Interviewer: The target is an acyl carrier protein from Actinomycetes, with this sequence: MSTDVATAAETVRRIWTEVLGDAPGNGAGATFFESGGESITATRLVIRIEEELGAEIEVGDIFEEDPTLESLVRLVGARSGGSEVTP

The starting antibody, numbered sequentially along each chain, is: VH: EVQLQQSGTVLARPGASVKMSCEASGYTFTVYYMHWVKQRPGQGLEWIGAINPKYGRASYIQKFKGKAKLTAVTSTTSVYMELSSLTNEDSAVYYCTLDDLLPDFYYWGQGTLVTVSA VL: EIVLTQSPVTLSVTPGDSVSLSCRASRDISEILHWFQQTSHESPRLLIKYGNILDSGIPSRFSGSGSGTDFTLSINSVETEDFGMYFCQQPLRRPYTFGGGTKLEIK

Designer: All structures and binding outcomes here are computed, and none is measured.

Interviewer: What happens with heavy-chain Y33D/D99V/L102F plus light-chain I53F?

Designer: It comes out behind in the prediction, and the model cannot place it reliably. Heavy-chain Y33 rests against target E50, so an aspartate there may be repelled, but the four replacements cannot be judged separately.

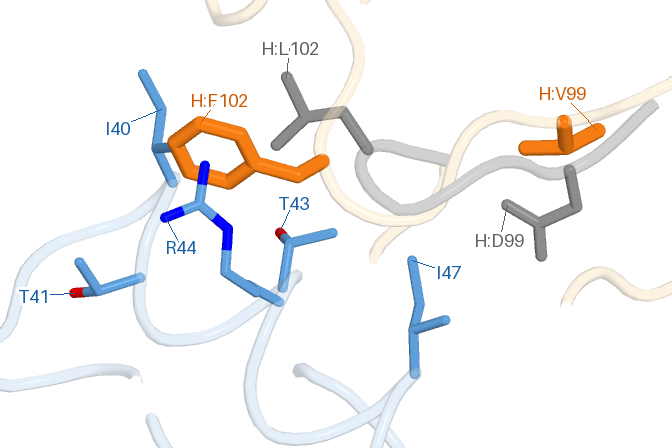
Heavy-chain L102F and D99V, overlaid on the earlier pose near target I40, T43, R44 and I47, with old side chains gray, new ones orange and target residues blue. Dashes in these pictures mark polar contacts in a single prediction; only those that persist from model to model count as bonds in the text.

Interviewer: And light-chain R27S/S30D/Y50F/R93S?

Designer: That is inferior by the score, with an uncertain placement. In the baseline, light-chain R27 forms a salt bridge with target E64, and R93 with E58, D61 and E64. Removing both arginines while adding an acid probably suits this negative patch poorly.

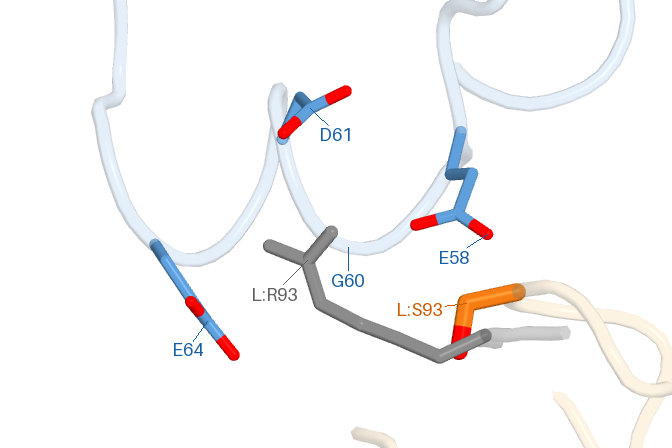
Light-chain R93S, overlaid on the earlier pose beside target E58, G60, D61 and E64.

Interviewer: What about light-chain S30R/Y50W?

Designer: It is less likely to bind, by the model, and finds no dependable position. Light-chain S30 normally touches target F63, while Y50 lies against S39 and I40 and hydrogen-bonds to T43. Tryptophan lacks the hydroxyl for that bond, though either replacement could be responsible.

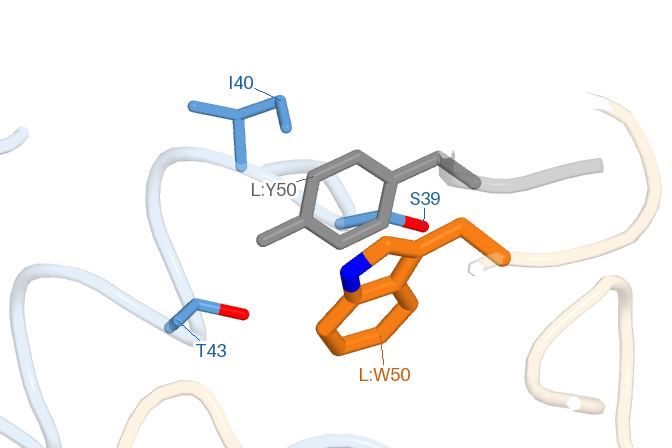
Light-chain Y50W with target S39, I40 and T43.

Interviewer: How does light-chain R93N fare alone?

Designer: It falls behind in the prediction, with its docking unresolved. Asparagine is neutral and short, so it presumably cannot replace arginine's salt bridges or its reach to the backbone of target G60.

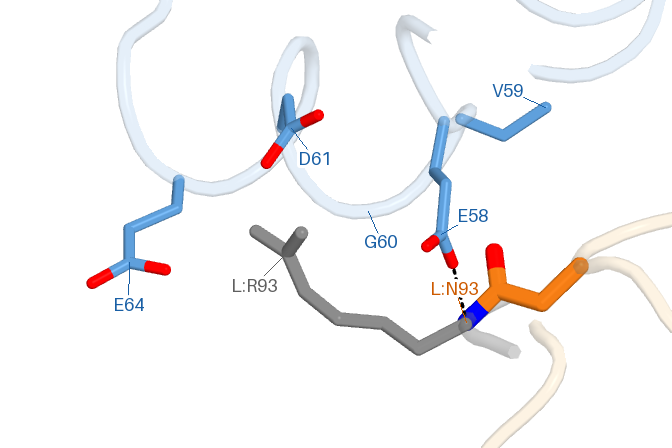
Light-chain R93N with target E58, G60, D61 and E64.

Interviewer: And light-chain Y50T?

Designer: By the score it is inferior, and its position is again doubtful. Threonine keeps a hydroxyl but loses the ring, which may be needed to cover target I40 and carry that hydroxyl out to T43.

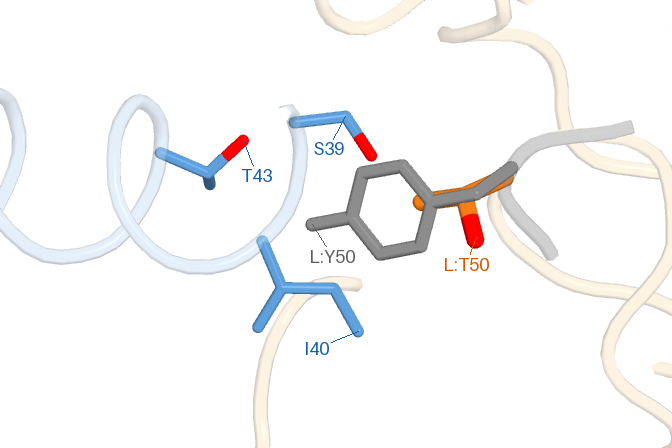
Light-chain Y50T, overlaid on the earlier pose by target S39, I40 and T43.

Interviewer: What of heavy-chain V31T/R57T with light-chain S30R/R93S?

Designer: The model finds it less likely to bind and settles on no arrangement. It gives up heavy-chain R57, which pairs with target E56, as well as light-chain R93. Lost charge pairing is a plausible cause.

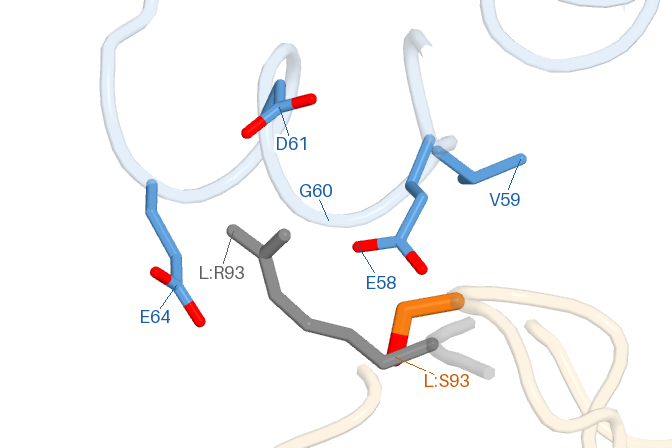
Light-chain R93S, overlaid on the earlier pose near target E58, G60, D61 and E64.

Interviewer: Next, heavy-chain Y55V with light-chain R93T?

Designer: This pair comes out behind in the prediction, without a trustworthy pose. Heavy-chain Y55 only grazes target L53 and G54, so I suspect the missing arginine, though the effects are not separated.

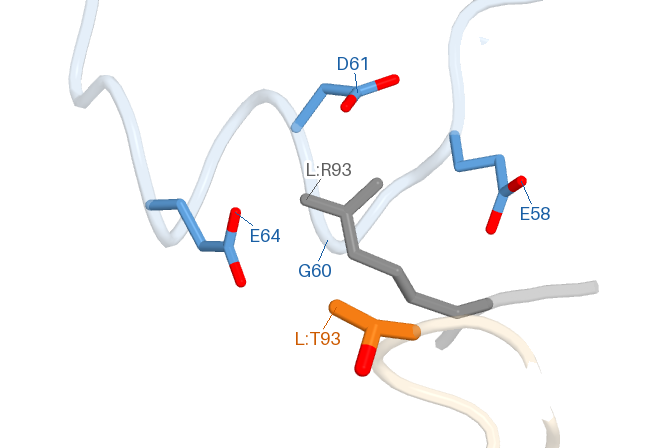
Light-chain R93T with target E58, G60, D61 and E64.

Interviewer: What does heavy-chain L101D do?

Designer: It comes out ahead in the prediction and becomes the baseline. The leucine has no persistent target contact, whereas the aspartate brushes R44 and I47. Attraction to the positive R44 may explain the gain, though the contact is faint.

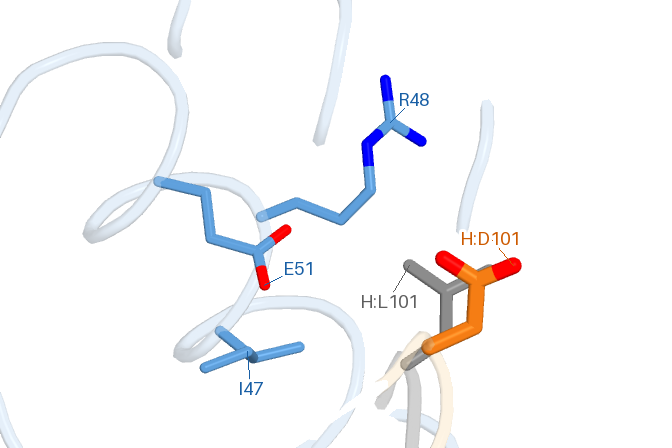
Heavy-chain L101D with target I47, R48 and E51.

Interviewer: From there, heavy-chain V31K?

Designer: It is about level by the score, so the baseline stays. Lysine meets target E51 more fully than valine, and heavy-chain K54 gains a hydrogen bond to the E51 backbone. However, no salt bridge appears, and light-chain I32 loses contact with target S39.

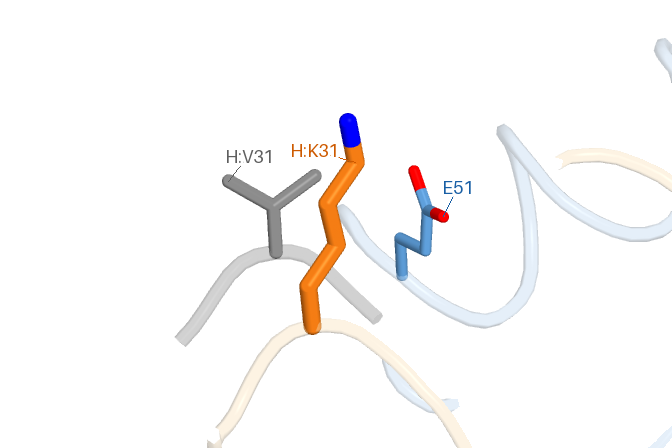
Heavy-chain V31K beside target E51.

Interviewer: How about heavy-chain Y32H/Y55W?

Designer: The pair is far superior by the score, and both are carried forward. Histidine hydrogen-bonds to target E51, which the old tyrosine only skims. Tryptophan gives up a hydrogen bond to the backbone of target E52 but spreads across E52, L53 and G54. Light-chain R94 also gains a salt bridge with target E50. The whole interface may sit better, and neither replacement can claim sole credit.

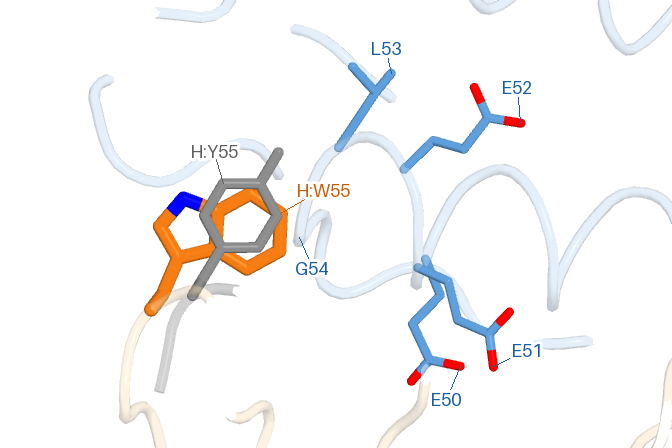
Heavy-chain Y55W along target E50 to G54.

Interviewer: What about light-chain S30R by itself?

Designer: It is about as likely to bind, by the model, and is not kept. Arginine touches target F63 as serine does and finds no charged partner. This hints that Y50W is the costlier half of their earlier pairing, although the baseline now differs.

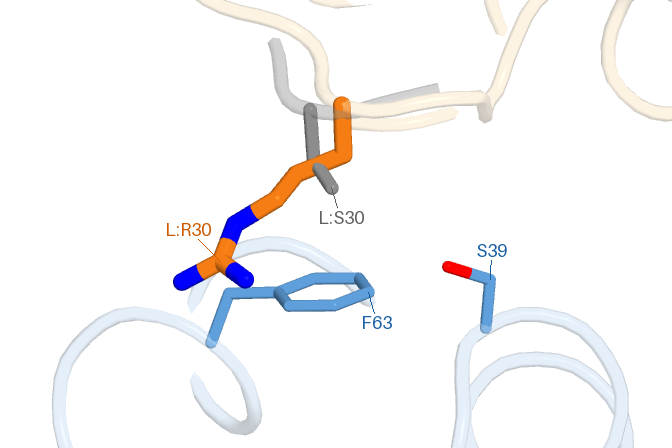
Light-chain S30R with target S39 and F63.

Interviewer: And heavy-chain D101L/L102A/P103D with light-chain R93N?

Designer: That lands far behind in the prediction. In this baseline, heavy-chain D101 has a salt bridge with target R44, which leucine loses. The new D103 pairs with R44 instead, but sacrifices proline's contacts with T43 and I47, and heavy-chain D100 ends up near the like-charged target E51. Light-chain N93 manages a hydrogen bond to target E58 in place of arginine's salt bridges, and R27 loses its link to E64. The new charge pair seems unable to offset all this.

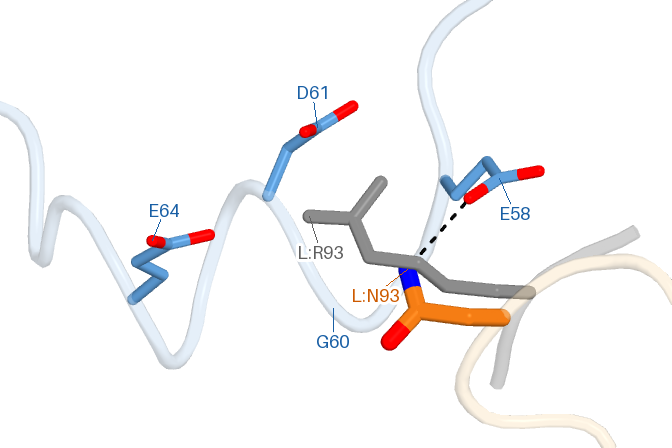
Light-chain R93N beside target E58, G60, D61 and E64.

Interviewer: What comes of heavy-chain P53T/A58T/P103L with light-chain E31D?

Designer: It is more likely to bind, by the model, and all four join the baseline. Heavy-chain L103 covers target T43 and I47 as proline does, possibly more snugly, and light-chain D31 retains the hydrogen bond to S39. Neither threonine makes steady target contact.

Elsewhere, heavy-chain Y33 gains a hydrogen bond to target E50, and K54 and W55 gain bonds to the backbones of E51 and E50 respectively, while H32 lets go of E51. The benefit may therefore be an indirect shift in fit.

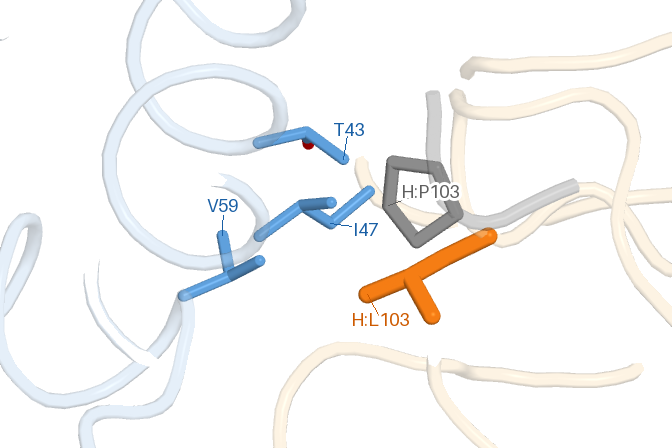
Heavy-chain P103L with target T43, I47 and V59.

Interviewer: Now heavy-chain W55R/L102V with light-chain Y50W/L92V?

Designer: By the score, it is far inferior. Heavy-chain R55 keeps a hydrogen bond to the backbone of target E51 but loses tryptophan's coverage of M1, L53 and G54. Light-chain W50 lacks the bond to target T43, and V92 no longer nestles against V59 and G60. Heavy-chain V102 still touches target R44, and D101 regains its salt bridge there, apparently too little compensation.

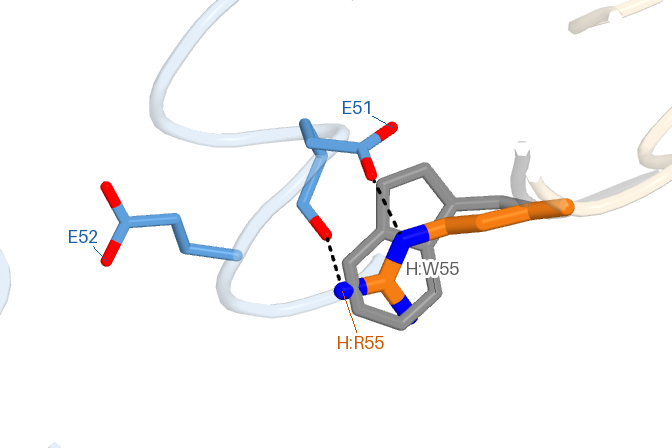
Heavy-chain W55R near target E51 and E52, with the old binder overlaid on the new pose.

Interviewer: And heavy-chain D99G/L102F?

Designer: The prediction puts it behind. Phenylalanine adds target I40 to leucine's contact with R44, while glycine loses only a glancing touch on I47. The contacts do not explain the decline, though glycine might loosen the loop.

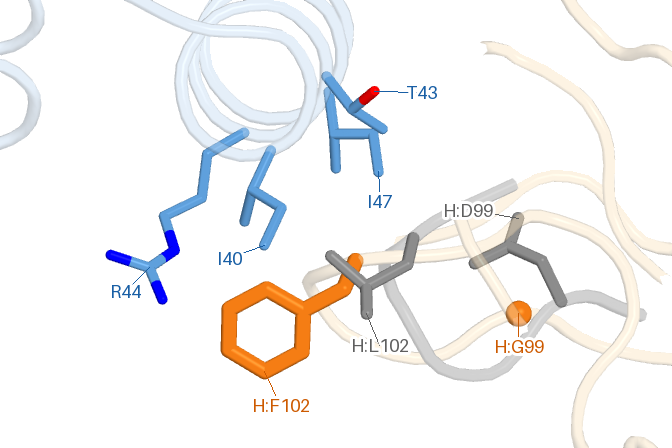
Heavy-chain L102F and D99G with target I40, T43, R44 and I47.

Interviewer: What about heavy-chain T30K/L102F with light-chain I32N/L92H?

Designer: It is less likely to bind, by the model. Heavy-chain K30 finds no stable partner, and F102 again reaches target I40. Light-chain H92 gains a hydrogen bond to target E64, but both it and N32 lose contact with V59. Putting polar side chains beside that nonpolar residue may be the cost.

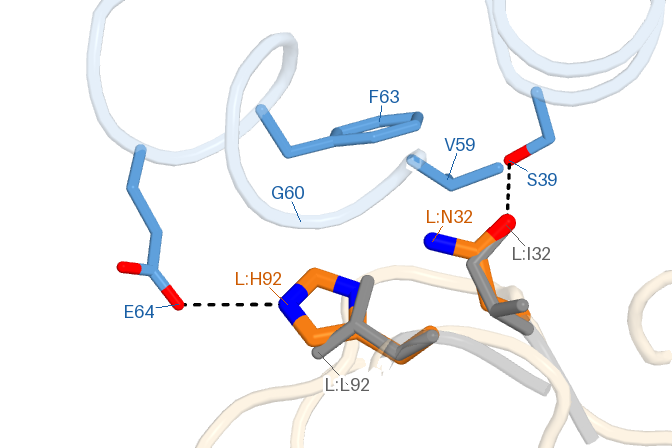
Light-chain L92H and I32N with target S39, V59, G60, F63 and E64.

Interviewer: How does heavy-chain H32R do?

Designer: It comes out roughly even in the prediction and is not adopted. Histidine has no regular target contact in this baseline, and arginine merely grazes I47 without pairing with an acid. Heavy-chain W55 also loses its bond to the backbone of target E51.

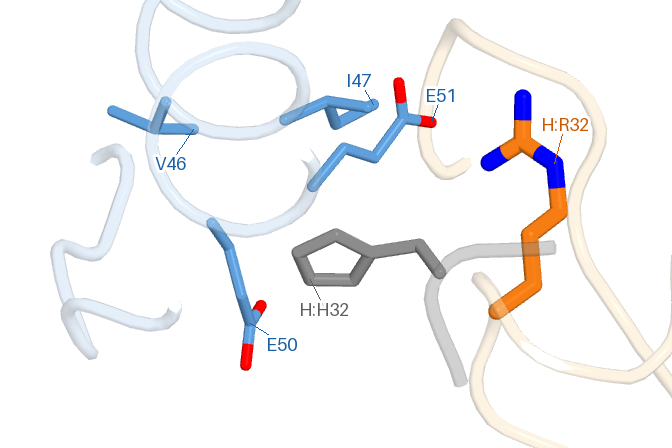
Heavy-chain H32R with target V46, I47, E50 and E51.

Interviewer: And heavy-chain V31K on this baseline?

Designer: The score is essentially unchanged, so valine stays. Lysine touches target E51 where valine does not, but again forms no salt bridge. Being near an opposite charge appears insufficient.

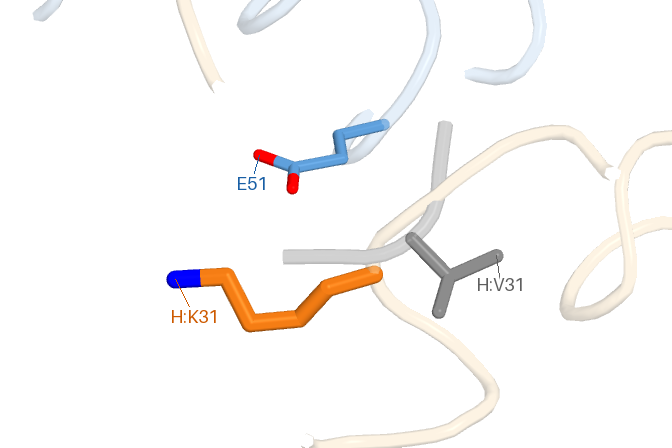
Heavy-chain V31K beside target E51, with the old binder overlaid on the new pose.

Interviewer: Which design is best overall?

Designer: The one carrying heavy-chain Y32H/P53T/Y55W/A58T/L101D/P103L and light-chain E31D. It is far ahead of the start in the prediction, and its interface is modelled with confidence.

Its sequence is: VH: EVQLQQSGTVLARPGASVKMSCEASGYTFTVHYMHWVKQRPGQGLEWIGAINTKWGRTSYIQKFKGKAKLTAVTSTTSVYMELSSLTNEDSAVYYCTLDDDLLDFYYWGQGTLVTVSA VL: EIVLTQSPVTLSVTPGDSVSLSCRASRDISDILHWFQQTSHESPRLLIKYGNILDSGIPSRFSGSGSGTDFTLSINSVETEDFGMYFCQQPLRRPYTFGGGTKLEIK

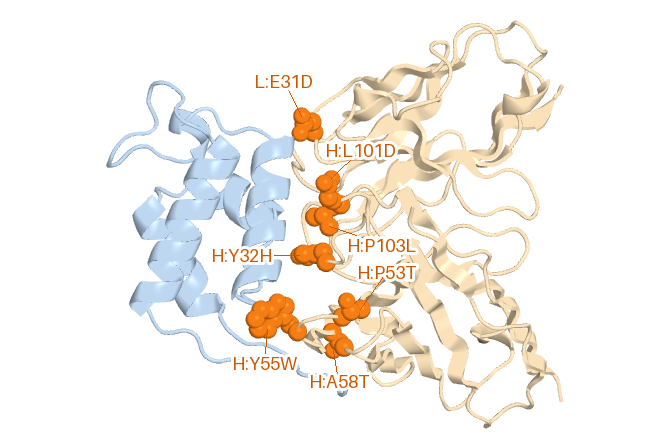
The final complex, with the target pale blue, the binder pale orange and side chains that differ from the start as orange spheres.

Interviewer: So what does this target want from a binder?

Designer: The predictions favor arginines that reach its acids: light-chain R93 for target E58, D61 and E64, light-chain R27 for E64, light-chain R94 for E50 and E58, and heavy-chain R57 for E50 and E56.

They also favor aromatics that combine surface contact with hydrogen bonding: light-chain Y50 at target S39, I40 and T43, heavy-chain Y33 at E50, and heavy-chain W55 along E50 to G54. Nonpolar side chains suit light-chain I32 and L92 around target V59, and heavy-chain L103 over T43 and I47. An acid is favored at heavy-chain 101, near target R44, although that salt bridge comes and goes.

The predictions argue against replacing light-chain R93 or Y50, each of which suffers when changed alone. Phenylalanine at heavy-chain 102 and polar residues facing target V59 are also suspect, though they appear only in combinations. Extra positive charge at heavy-chain 31 or 32, or light-chain 30, finds no salt bridge and brings no predicted gain.